User: I'm looking at a computed minibinder against a YhcH/YjgK/YiaL family protein from Pseudomonadota, and I'd like to take its mutations one at a time. These are the starting sequences.

Target: MLLSHIALLDREADHIPAALLRGLRFLAETDIESLPAGRFDIDGDRLFALVQDYDTEPKDKKRAESHARYIDIQYVARGLEVIGYAPLHHGGAVEEDRLAERDVQFFASVADETDLLLGPGSYAVFHPTDIHRPGCCDDRSRKVRKVVVKVLA

Starting binder: MTKEQLEERAAAALAAMRGENPEKYDYGFEVKDAAFDGESFYLVLLTSSEGEHAGVYIPQEDNPSREEVEKMNKHAIQ

Co-folded model of the target and the binder:
């Protein structure tokens, strides 16, 4: 897991793997607000982006998840979002397994979860060994534009 | 990229819209210029009859002309 801000990308680039760096360059150099919400194919199944508009919800209404095939770059373009984080070995029972058809599984519980706060320009990288609970609110529901860049692991 | 590969990528982007069949999109797309990471693209924006959107980034260096990309949609793009 990596938590940072897109404004630091040029200073951090030498420490970021090339495939992730390409996804971050897309976020840094694209006018995200000019795009409609939807799916954007950047380099076939190796790299794509999901532009999403939604309201954040209380953490107890959100599910913790992980992915097996893709690394997530979760970038907040507008608003404020809390994302819960834990390493995979803190995951309890899997309550729903959609890995084969959707590359996602959901956990019934997660031990020792850490809350990550993401404002405009913030991003977090979740590898297959990182559990994340996206879409959580801080003290109230907020409108968020989120971009999830999927990088083939 | 060949025309066949471009059509395949556009179809894949549409299919990712919750398993939608690409043939459900019965109107045209908009083509824009875009750039990132030192590379130039055509961004092909697709809109469904229900107002859903998808996009495909097509590298300009290896691909058909802008006019050819626009012709892939049977409906005019403004």
């Amino acid at each position: 897991m990596l938590l940072s801000h897109i404004a630091l990308l040029d200073r951090e680039a030498d420490h970021i793997p090339a495939a992730l760096l390409r996804g971050l360059r897309f976020l840094a150099e694209t006018d995200i607000e000019s795009l409609p919400a939807g799916r954007f194919d950047i380099d076939g199944d190796r790299l794509f982006a999901l532009v999403q508009d939604y309201d954040t919800e209380p953490k107890d209404k959100k599910r913790a998840e992980s992915h097996a095939r893709y690394i997530d770059i979760q970038y907040v373009a507008r608003g404020l979002e809390v994302i819960g984080y834990a390493p995979l070995h803190h995951g309890g029972a899997v309550e729903e397994d959609r890995l084969a058809e959707r590359d996602v599984q959901f956990f019934a519980s997660v031990a020792d979860e850490t809350d990550l706060l993401l404002g405009p320009g913030s991003y977090a990288v979740f590898h297959p060994t990182d559990i994340h609970r996206p879409g959580c609110c801080d003290d109230r529901s907020r409108k968020v534009r989120k971009v999830v860049v999927k990088v083939l692991a | 990229m060949t025309k066949e590969q471009l059509e395949e990528r556009a179809a894949a982007a549409l299919a990712a819209m919750r398993g939608e069949n690409p043939e459900k999109y019965d109107y045209g797309f908009e083509v824009k210029d875009a750039a990132f990471d030192g590379e130039s693209f055509y961004l092909v924006l697709l809109t469904s009859s229900e107002g859903e959107h998808a996009g495909v980034y097509i590298p300009q260096e290896d691909n058909p002309s802008r006019e050819e990309v626009e012709k892939m949609n049977k409906h005019a793009i403004q």

Where does the binder sit, and what holds it there?

Advisor: Everything here about structure and binding comes from model predictions, and none of it is an experimental finding.

The site on the target combines a helix carrying Arg22, Arg25, Phe26 and Glu29, a strand running through Arg39, Phe40, Asp41 and Ile42, and nearby loops that include Pro36 and Asp45. It is therefore part greasy and part charged. The binder meets it mostly with its strands. Its Phe36 rests against the target's Arg25, Phe26 and Ile42, and its Tyr57 against Phe26, Phe40 and Ile42. Leu43 and Leu45 cover Phe40, with Leu45 also reaching Pro36, as His53 does. Glu39 forms a salt bridge with Arg22, and Arg9, on the first helix, forms one with Asp41. The backbones of binder residues Gly55 and Tyr57 hydrogen-bond with the target strand, and that of Asp37 with Glu29.

User: Round one is S40P, on the binder's second strand. Predict the consequence for target engagement.

Advisor: Ser40 has no steady contact with the target, although it lies between two residues that do, Glu39 and Leu43. Probably no change in engagement, so the starting design remains the current lead. Pro40 touches nothing on the target either. The salt bridge from the binder's Arg9 to Asp41 disappears from the model, which suggests that this bridge adds little to the prediction.

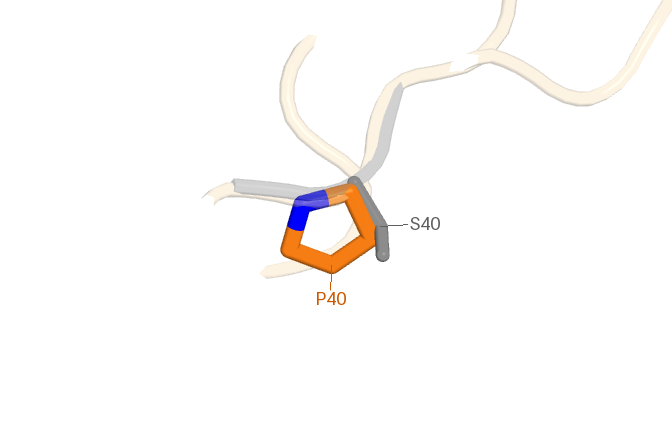
S40P in close-up, with the old side chain in gray and the new one in orange; target residues would be blue, but none is close enough to be drawn. Dashes in these pictures mark polar contacts in a single prediction; only those that persist from model to model count as bonds in the text.

User: Next, E52D and K71E together. Can this pair be regarded as beneficial for engagement of the target?

Advisor: Glu52 is on the binder's third strand and Lys71 on its second helix, and neither has a steady target contact. Yes, the pair is predicted to be beneficial, and it becomes the current lead. Asp52 keeps the negative charge while Glu71 reverses a positive one, yet neither new residue touches the target. The contacts don't explain the gain, and nothing here separates the two mutations.

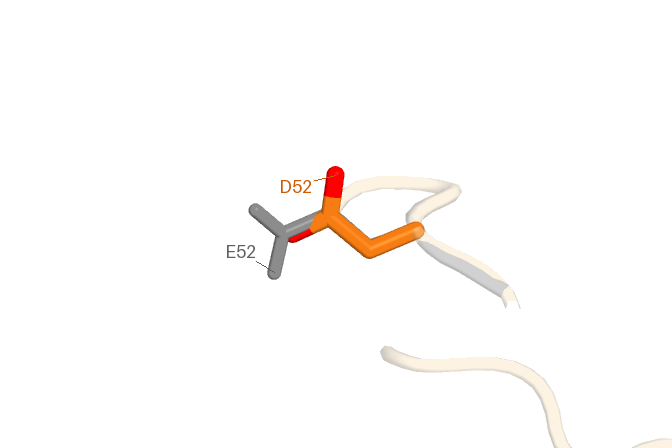
E52D in close-up, with no target residue close enough to be drawn.

User: On that lead, A34K, in the first strand. Does the variant hold on to the target more tightly?

Advisor: Ala34 makes no steady contact itself, but it sits two residues before Phe36, which in this lead also reaches the target's Glu29. Seemingly not; the predicted grip loosens greatly, and the current lead stays. Lys34 only grazes the target's Ser34, the binder shifts in its modelled position, and Phe36 loses Glu29. A long, charged side chain may simply be too bulky where a small one sat.

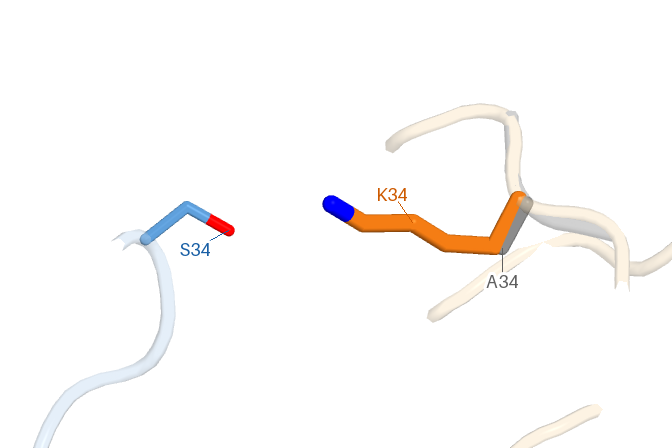
A34K in close-up, with the target's Ser34.

User: Now F36K with V56A. Predict the consequence for target engagement.

Advisor: Phe36, on the first strand, lies against the target's Arg25, Phe26, Glu29 and Ile42. Val56, on the third, touches Asp41. Probably much weaker engagement, so the lead is unchanged. The prediction no longer places the binder reliably, so there are no new contacts to read. Lysine would bring positive charge close to Arg25 and give up an aromatic surface, a likely problem, though the loss of Val56 could contribute too.

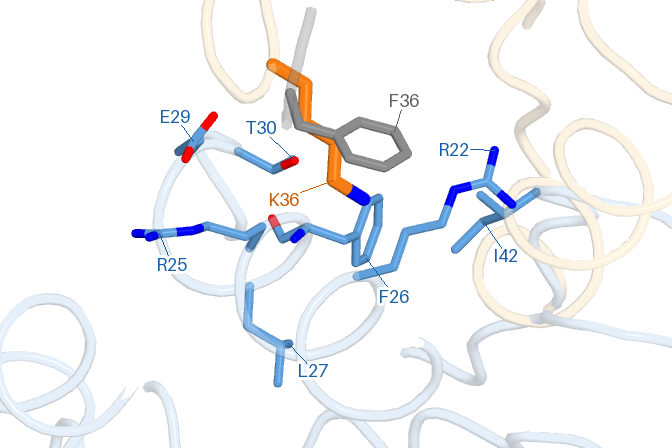
F36K laid onto the earlier design's pose, with the target's Arg25, Phe26, Glu29 and Ile42 among the residues drawn.

User: And F36W alone, which keeps an aromatic ring there? Can it be regarded as beneficial for engagement?

Advisor: The starting point is the same Phe36, against Arg25, Phe26, Glu29 and Ile42. No, it is predicted to be detrimental, and the lead stands. Trp36 still meets all four target residues, so the list of contacts doesn't account for the loss. Tryptophan is larger than phenylalanine, and the space may suit the smaller ring better.

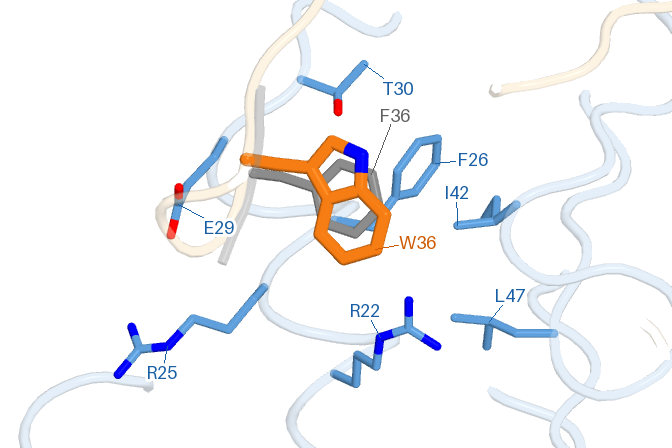
F36W in close-up, with the target's Arg25, Phe26, Glu29 and Ile42 among the residues drawn.

User: A15V next, on the binder's first helix. Does this variant hold on more tightly?

Advisor: Ala15 has no steady contact with the target. Seemingly yes, by prediction, and A15V joins the current lead. Val15 doesn't touch the target either. Any benefit may come through the binder's own structure, but the contacts can't confirm that.

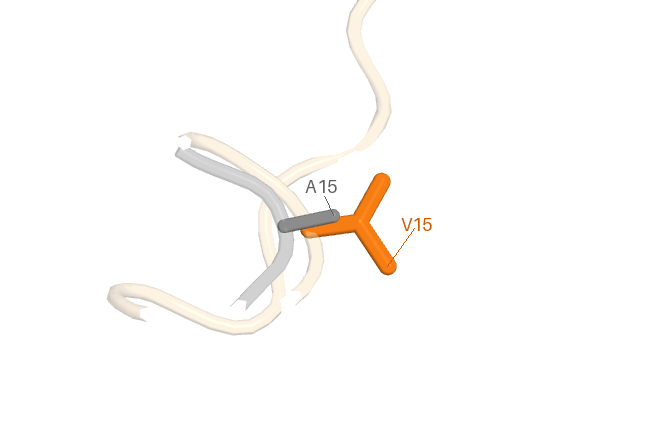
A15V in close-up, with no target residue close enough to be drawn.

User: On this new lead, R18K, near the end of the same helix. Predict the consequence for target engagement.

Advisor: In the current lead, Arg18 is busy. It forms a salt bridge with the target's Asp41, and its side chain lies along Arg39 and hydrogen-bonds to that residue's backbone. The one blemish is that two positive charges sit close together. Probably much weaker engagement, so the lead is kept. Lys18 has no steady target contact, although the neighboring Met17 now touches Arg39. Both side chains are positive, so charge alone evidently isn't enough; arginine's broader hydrogen-bonding group may matter.

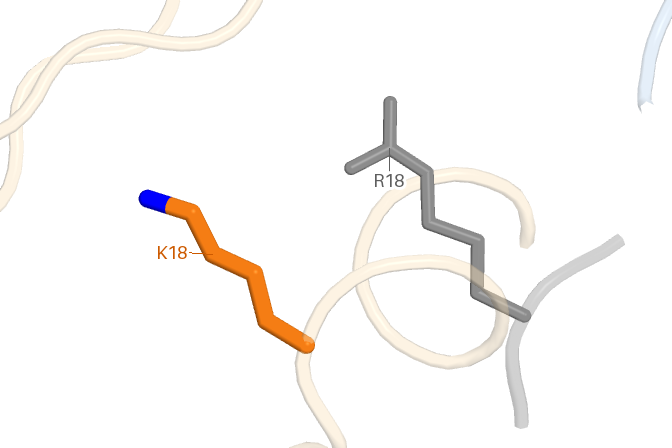
R18K, with the old binder laid onto the new pose and no target residue close enough to be drawn.

User: What about R18A, which takes the charge away altogether? Can it be regarded as beneficial?

Advisor: It removes the same arginine, with its links to Arg39 and Asp41. No, it is predicted to be detrimental, though less severely than R18K, and the lead holds. Ala18 reaches nothing on the target, and Met17 also loses its contacts with Gly44 and Asp45. Losing the salt bridge is a plausible cause, but it doesn't explain why lysine fares worse than alanine.

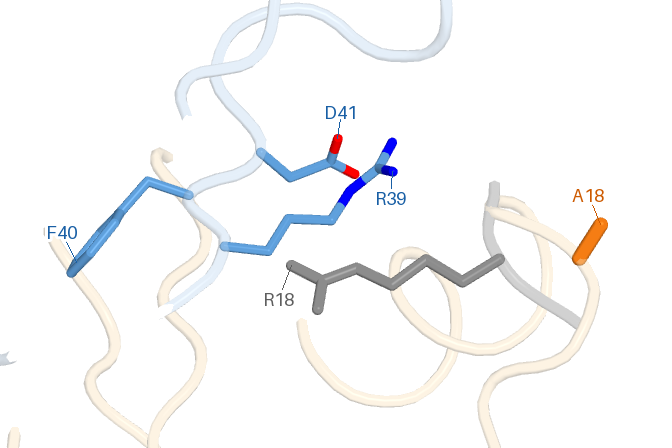
R18A in close-up, with the target's Arg39, Phe40 and Asp41.

User: Then its neighbor, M17Q. Does the variant hold on to the target more tightly?

Advisor: Met17 rests against the target's Gly44 and Asp45. Seemingly not; its predicted grip stays similar, and the lead is unchanged. Gln17 still touches Gly44, and its side chain hydrogen-bonds to the backbone of Asp45. A polar side chain seems to serve about as well as a greasy one here.

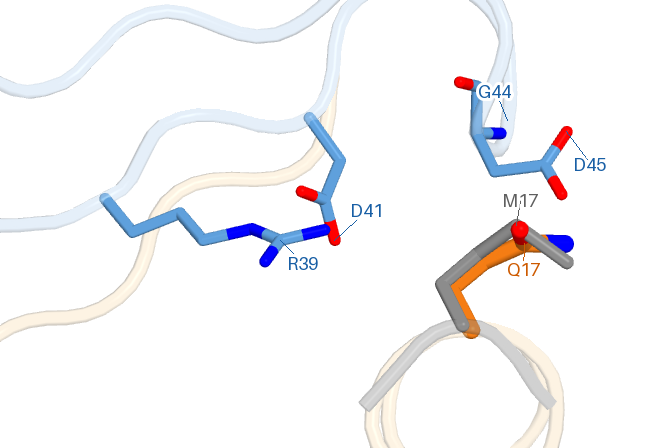
M17Q in close-up, with the target's Arg39, Asp41, Gly44 and Asp45.

User: L45F, on the second strand. Predict the consequence.

Advisor: Leu45 covers the target's Pro36 and Phe40. Probably weaker engagement, so the lead stays as it was. Phe45 keeps both neighbors and adds Leu35, so more contact doesn't bring a better prediction. The bulkier, stiffer ring may fit this patch less comfortably than leucine.

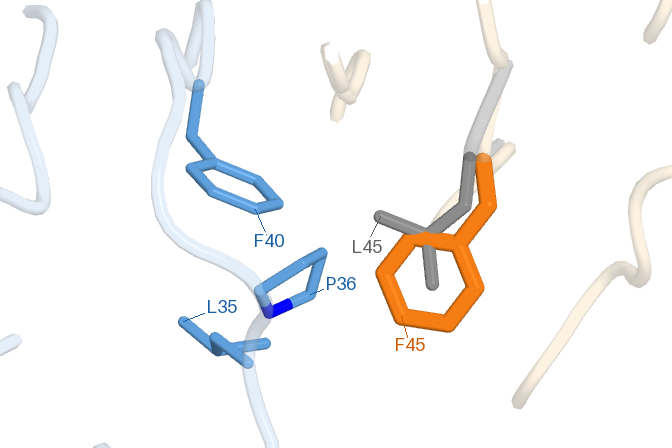
L45F in close-up, with the target's Leu35, Pro36 and Phe40.

User: E39K and L43M, on the same strand. Can the pair be regarded as beneficial for engagement?

Advisor: Glu39 forms the salt bridge with the target's Arg22, and Leu43 lies on Phe40. No, the pair is predicted to be detrimental, and the lead remains. Lys39 has no steady contact, while Met43 still covers Phe40. Swapping a negative charge for a positive one opposite Arg22 is the likelier fault, but the two mutations weren't separated.

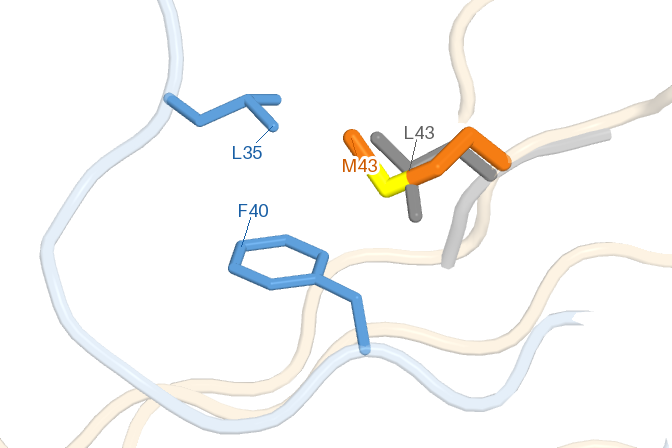
L43M in close-up, with the target's Leu35 and Phe40.

User: Back to position 17, with M17H. Does it hold on more tightly?

Advisor: Met17 is still the residue against Gly44 and Asp45. Seemingly yes, by prediction, and His17 enters the current lead. Yet the contacts thin out: His17 keeps Gly44 but not Asp45, and the binder's Phe36 no longer meets Arg25. Nothing in that list explains the improvement.

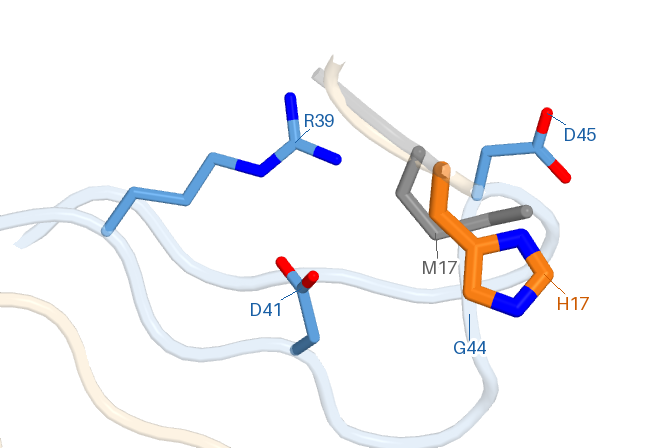
M17H in close-up, with the target's Arg39, Asp41, Gly44 and Asp45.

User: On the lead with His17, N21D, in the loop after the first helix. Predict the consequence.

Advisor: Asn21 has no steady contact with the target. Probably no change in engagement, and the lead stays. Asp21 doesn't touch the target either, so an added negative charge here appears to be of little consequence.

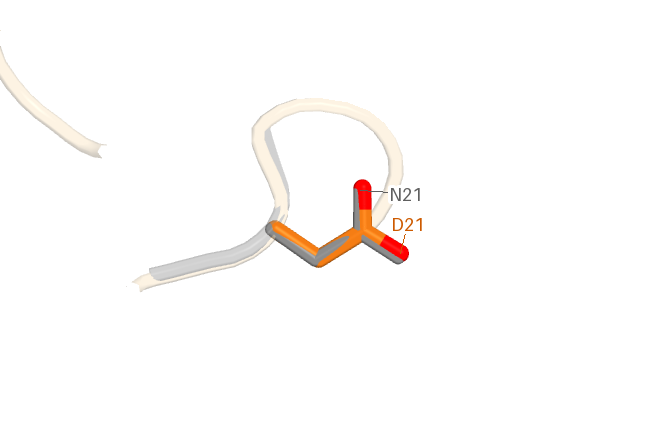
N21D in close-up, with no target residue close enough to be drawn.

User: S40V with E50K. Can these be regarded as beneficial?

Advisor: Ser40, on the second strand, and Glu50, in the loop that follows it, both lack steady target contacts. No, the pair is predicted to be inconsequential, so the lead is kept. Val40 and Lys50 make no contacts of their own, which fits the flat result.

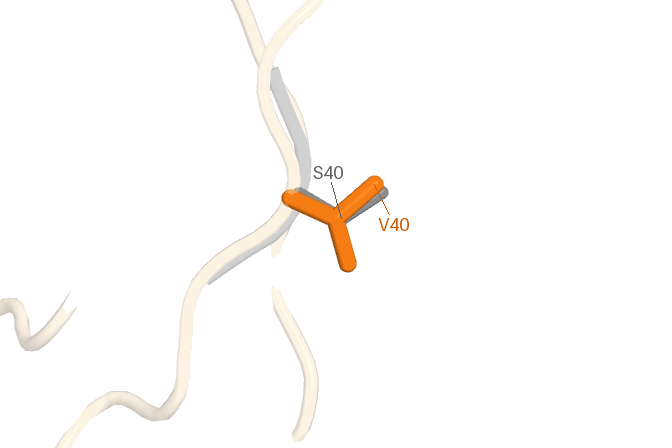
S40V in close-up, with no target residue close enough to be drawn.

User: R18K once more, now that position 17 is histidine. Does the variant hold on more tightly?

Advisor: Arg18 still bridges to the target's Asp41 and lies along Arg39, with its side chain bonded to that residue's backbone. Seemingly not; the predicted grip again loosens greatly, and the lead is unchanged. Lys18 makes only fleeting contact with Arg39 and loses the bridge. The new neighbor doesn't rescue lysine, which again suggests that a positive charge alone can't replace arginine.

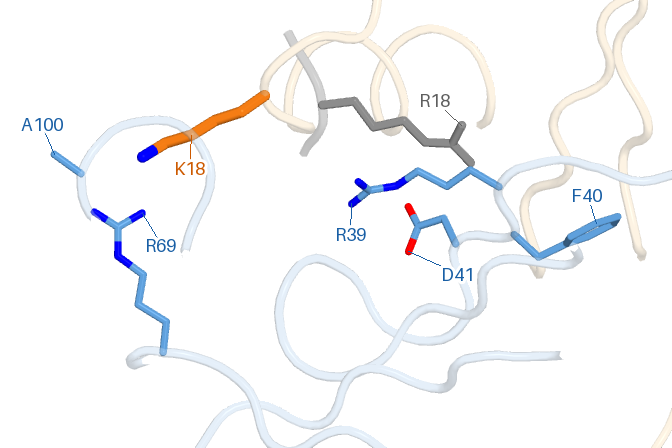
R18K in close-up on the lead with His17, with the target's Arg39, Phe40 and Asp41 among the residues drawn.

User: H17A together with N73L, the latter on the second helix. Predict the consequence for target engagement.

Advisor: His17 touches the target's Gly44, and Asn73 has no steady contact. Probably stronger engagement, and the pair becomes the current lead. Neither Ala17 nor Leu73 touches the target. Elsewhere, the binder's His75 now hydrogen-bonds to Asp41 and Asp45, and Phe36 regains Arg25, while Arg18 gives up its contacts with Arg39. The new polar links to the two aspartates may help, but the credit can't be divided between the two mutations.

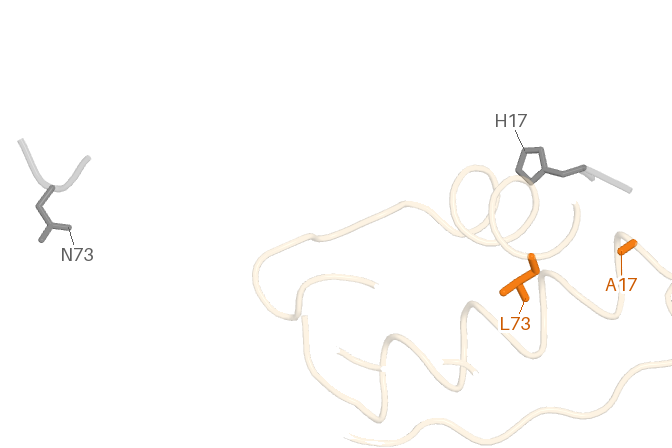
H17A and N73L, with the old binder laid onto the new pose and no target residue close enough to be drawn.

User: Which design comes out on top, and how does it compare with the start?

Advisor: It is this last lead, which carries A15V, M17A, E52D, K71E and N73L. It is predicted to engage the target far better than the starting design, and its modelled interface is a confident one.

Final binder: MTKEQLEERAAAALVAARGENPEKYDYGFEVKDAAFDGESFYLVLLTSSEGDHAGVYIPQEDNPSREEVEEMLKHAIQ

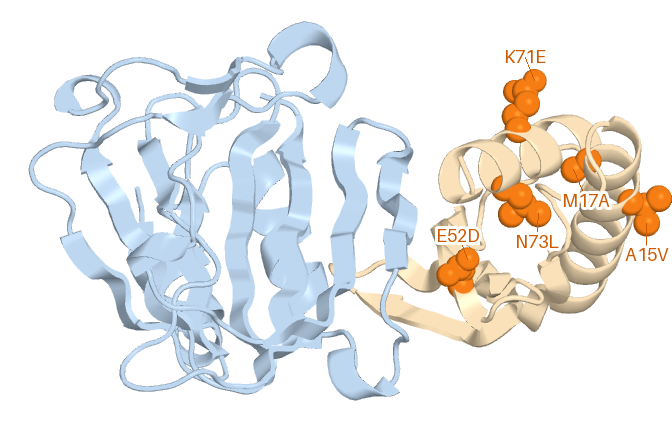
The whole final complex, with the target in pale blue, the binder in pale orange and the side chains that differ from the start as orange spheres.

User: So what does this target want from a binder?

Advisor: The predictions favor an aromatic residue at position 36, where phenylalanine does better than tryptophan against Arg25, Phe26, Glu29 and Ile42. Lysine there fared very badly, though in company with V56A. Leucine is preferred over phenylalanine at 45, against Pro36 and Phe40. Leu43 and Tyr57 complete the greasy surface; methionine at 43 was tried only alongside E39K. A negative residue at 39 suits Arg22, and its reversal is best avoided, with the same caveat.

Asp41 and Asp45 welcome hydrogen-bonding partners. Arg18 filled that role for Asp41 in the earlier leads, where neither lysine nor alanine could replace it. In the final model His75 reaches both aspartates and Arg18 is no longer among the confident contacts, so its importance there is untested. Position 17 is forgiving: glutamine matched methionine, histidine improved on it, and alanine did well alongside N73L.

Position 34 should stay small, since lysine there disturbs the whole arrangement. Position 40 tolerates change without reward. Lastly, contact counting is a poor guide: F36W and L45F kept every old neighbor and still lost ground, while A15V gained without touching the target.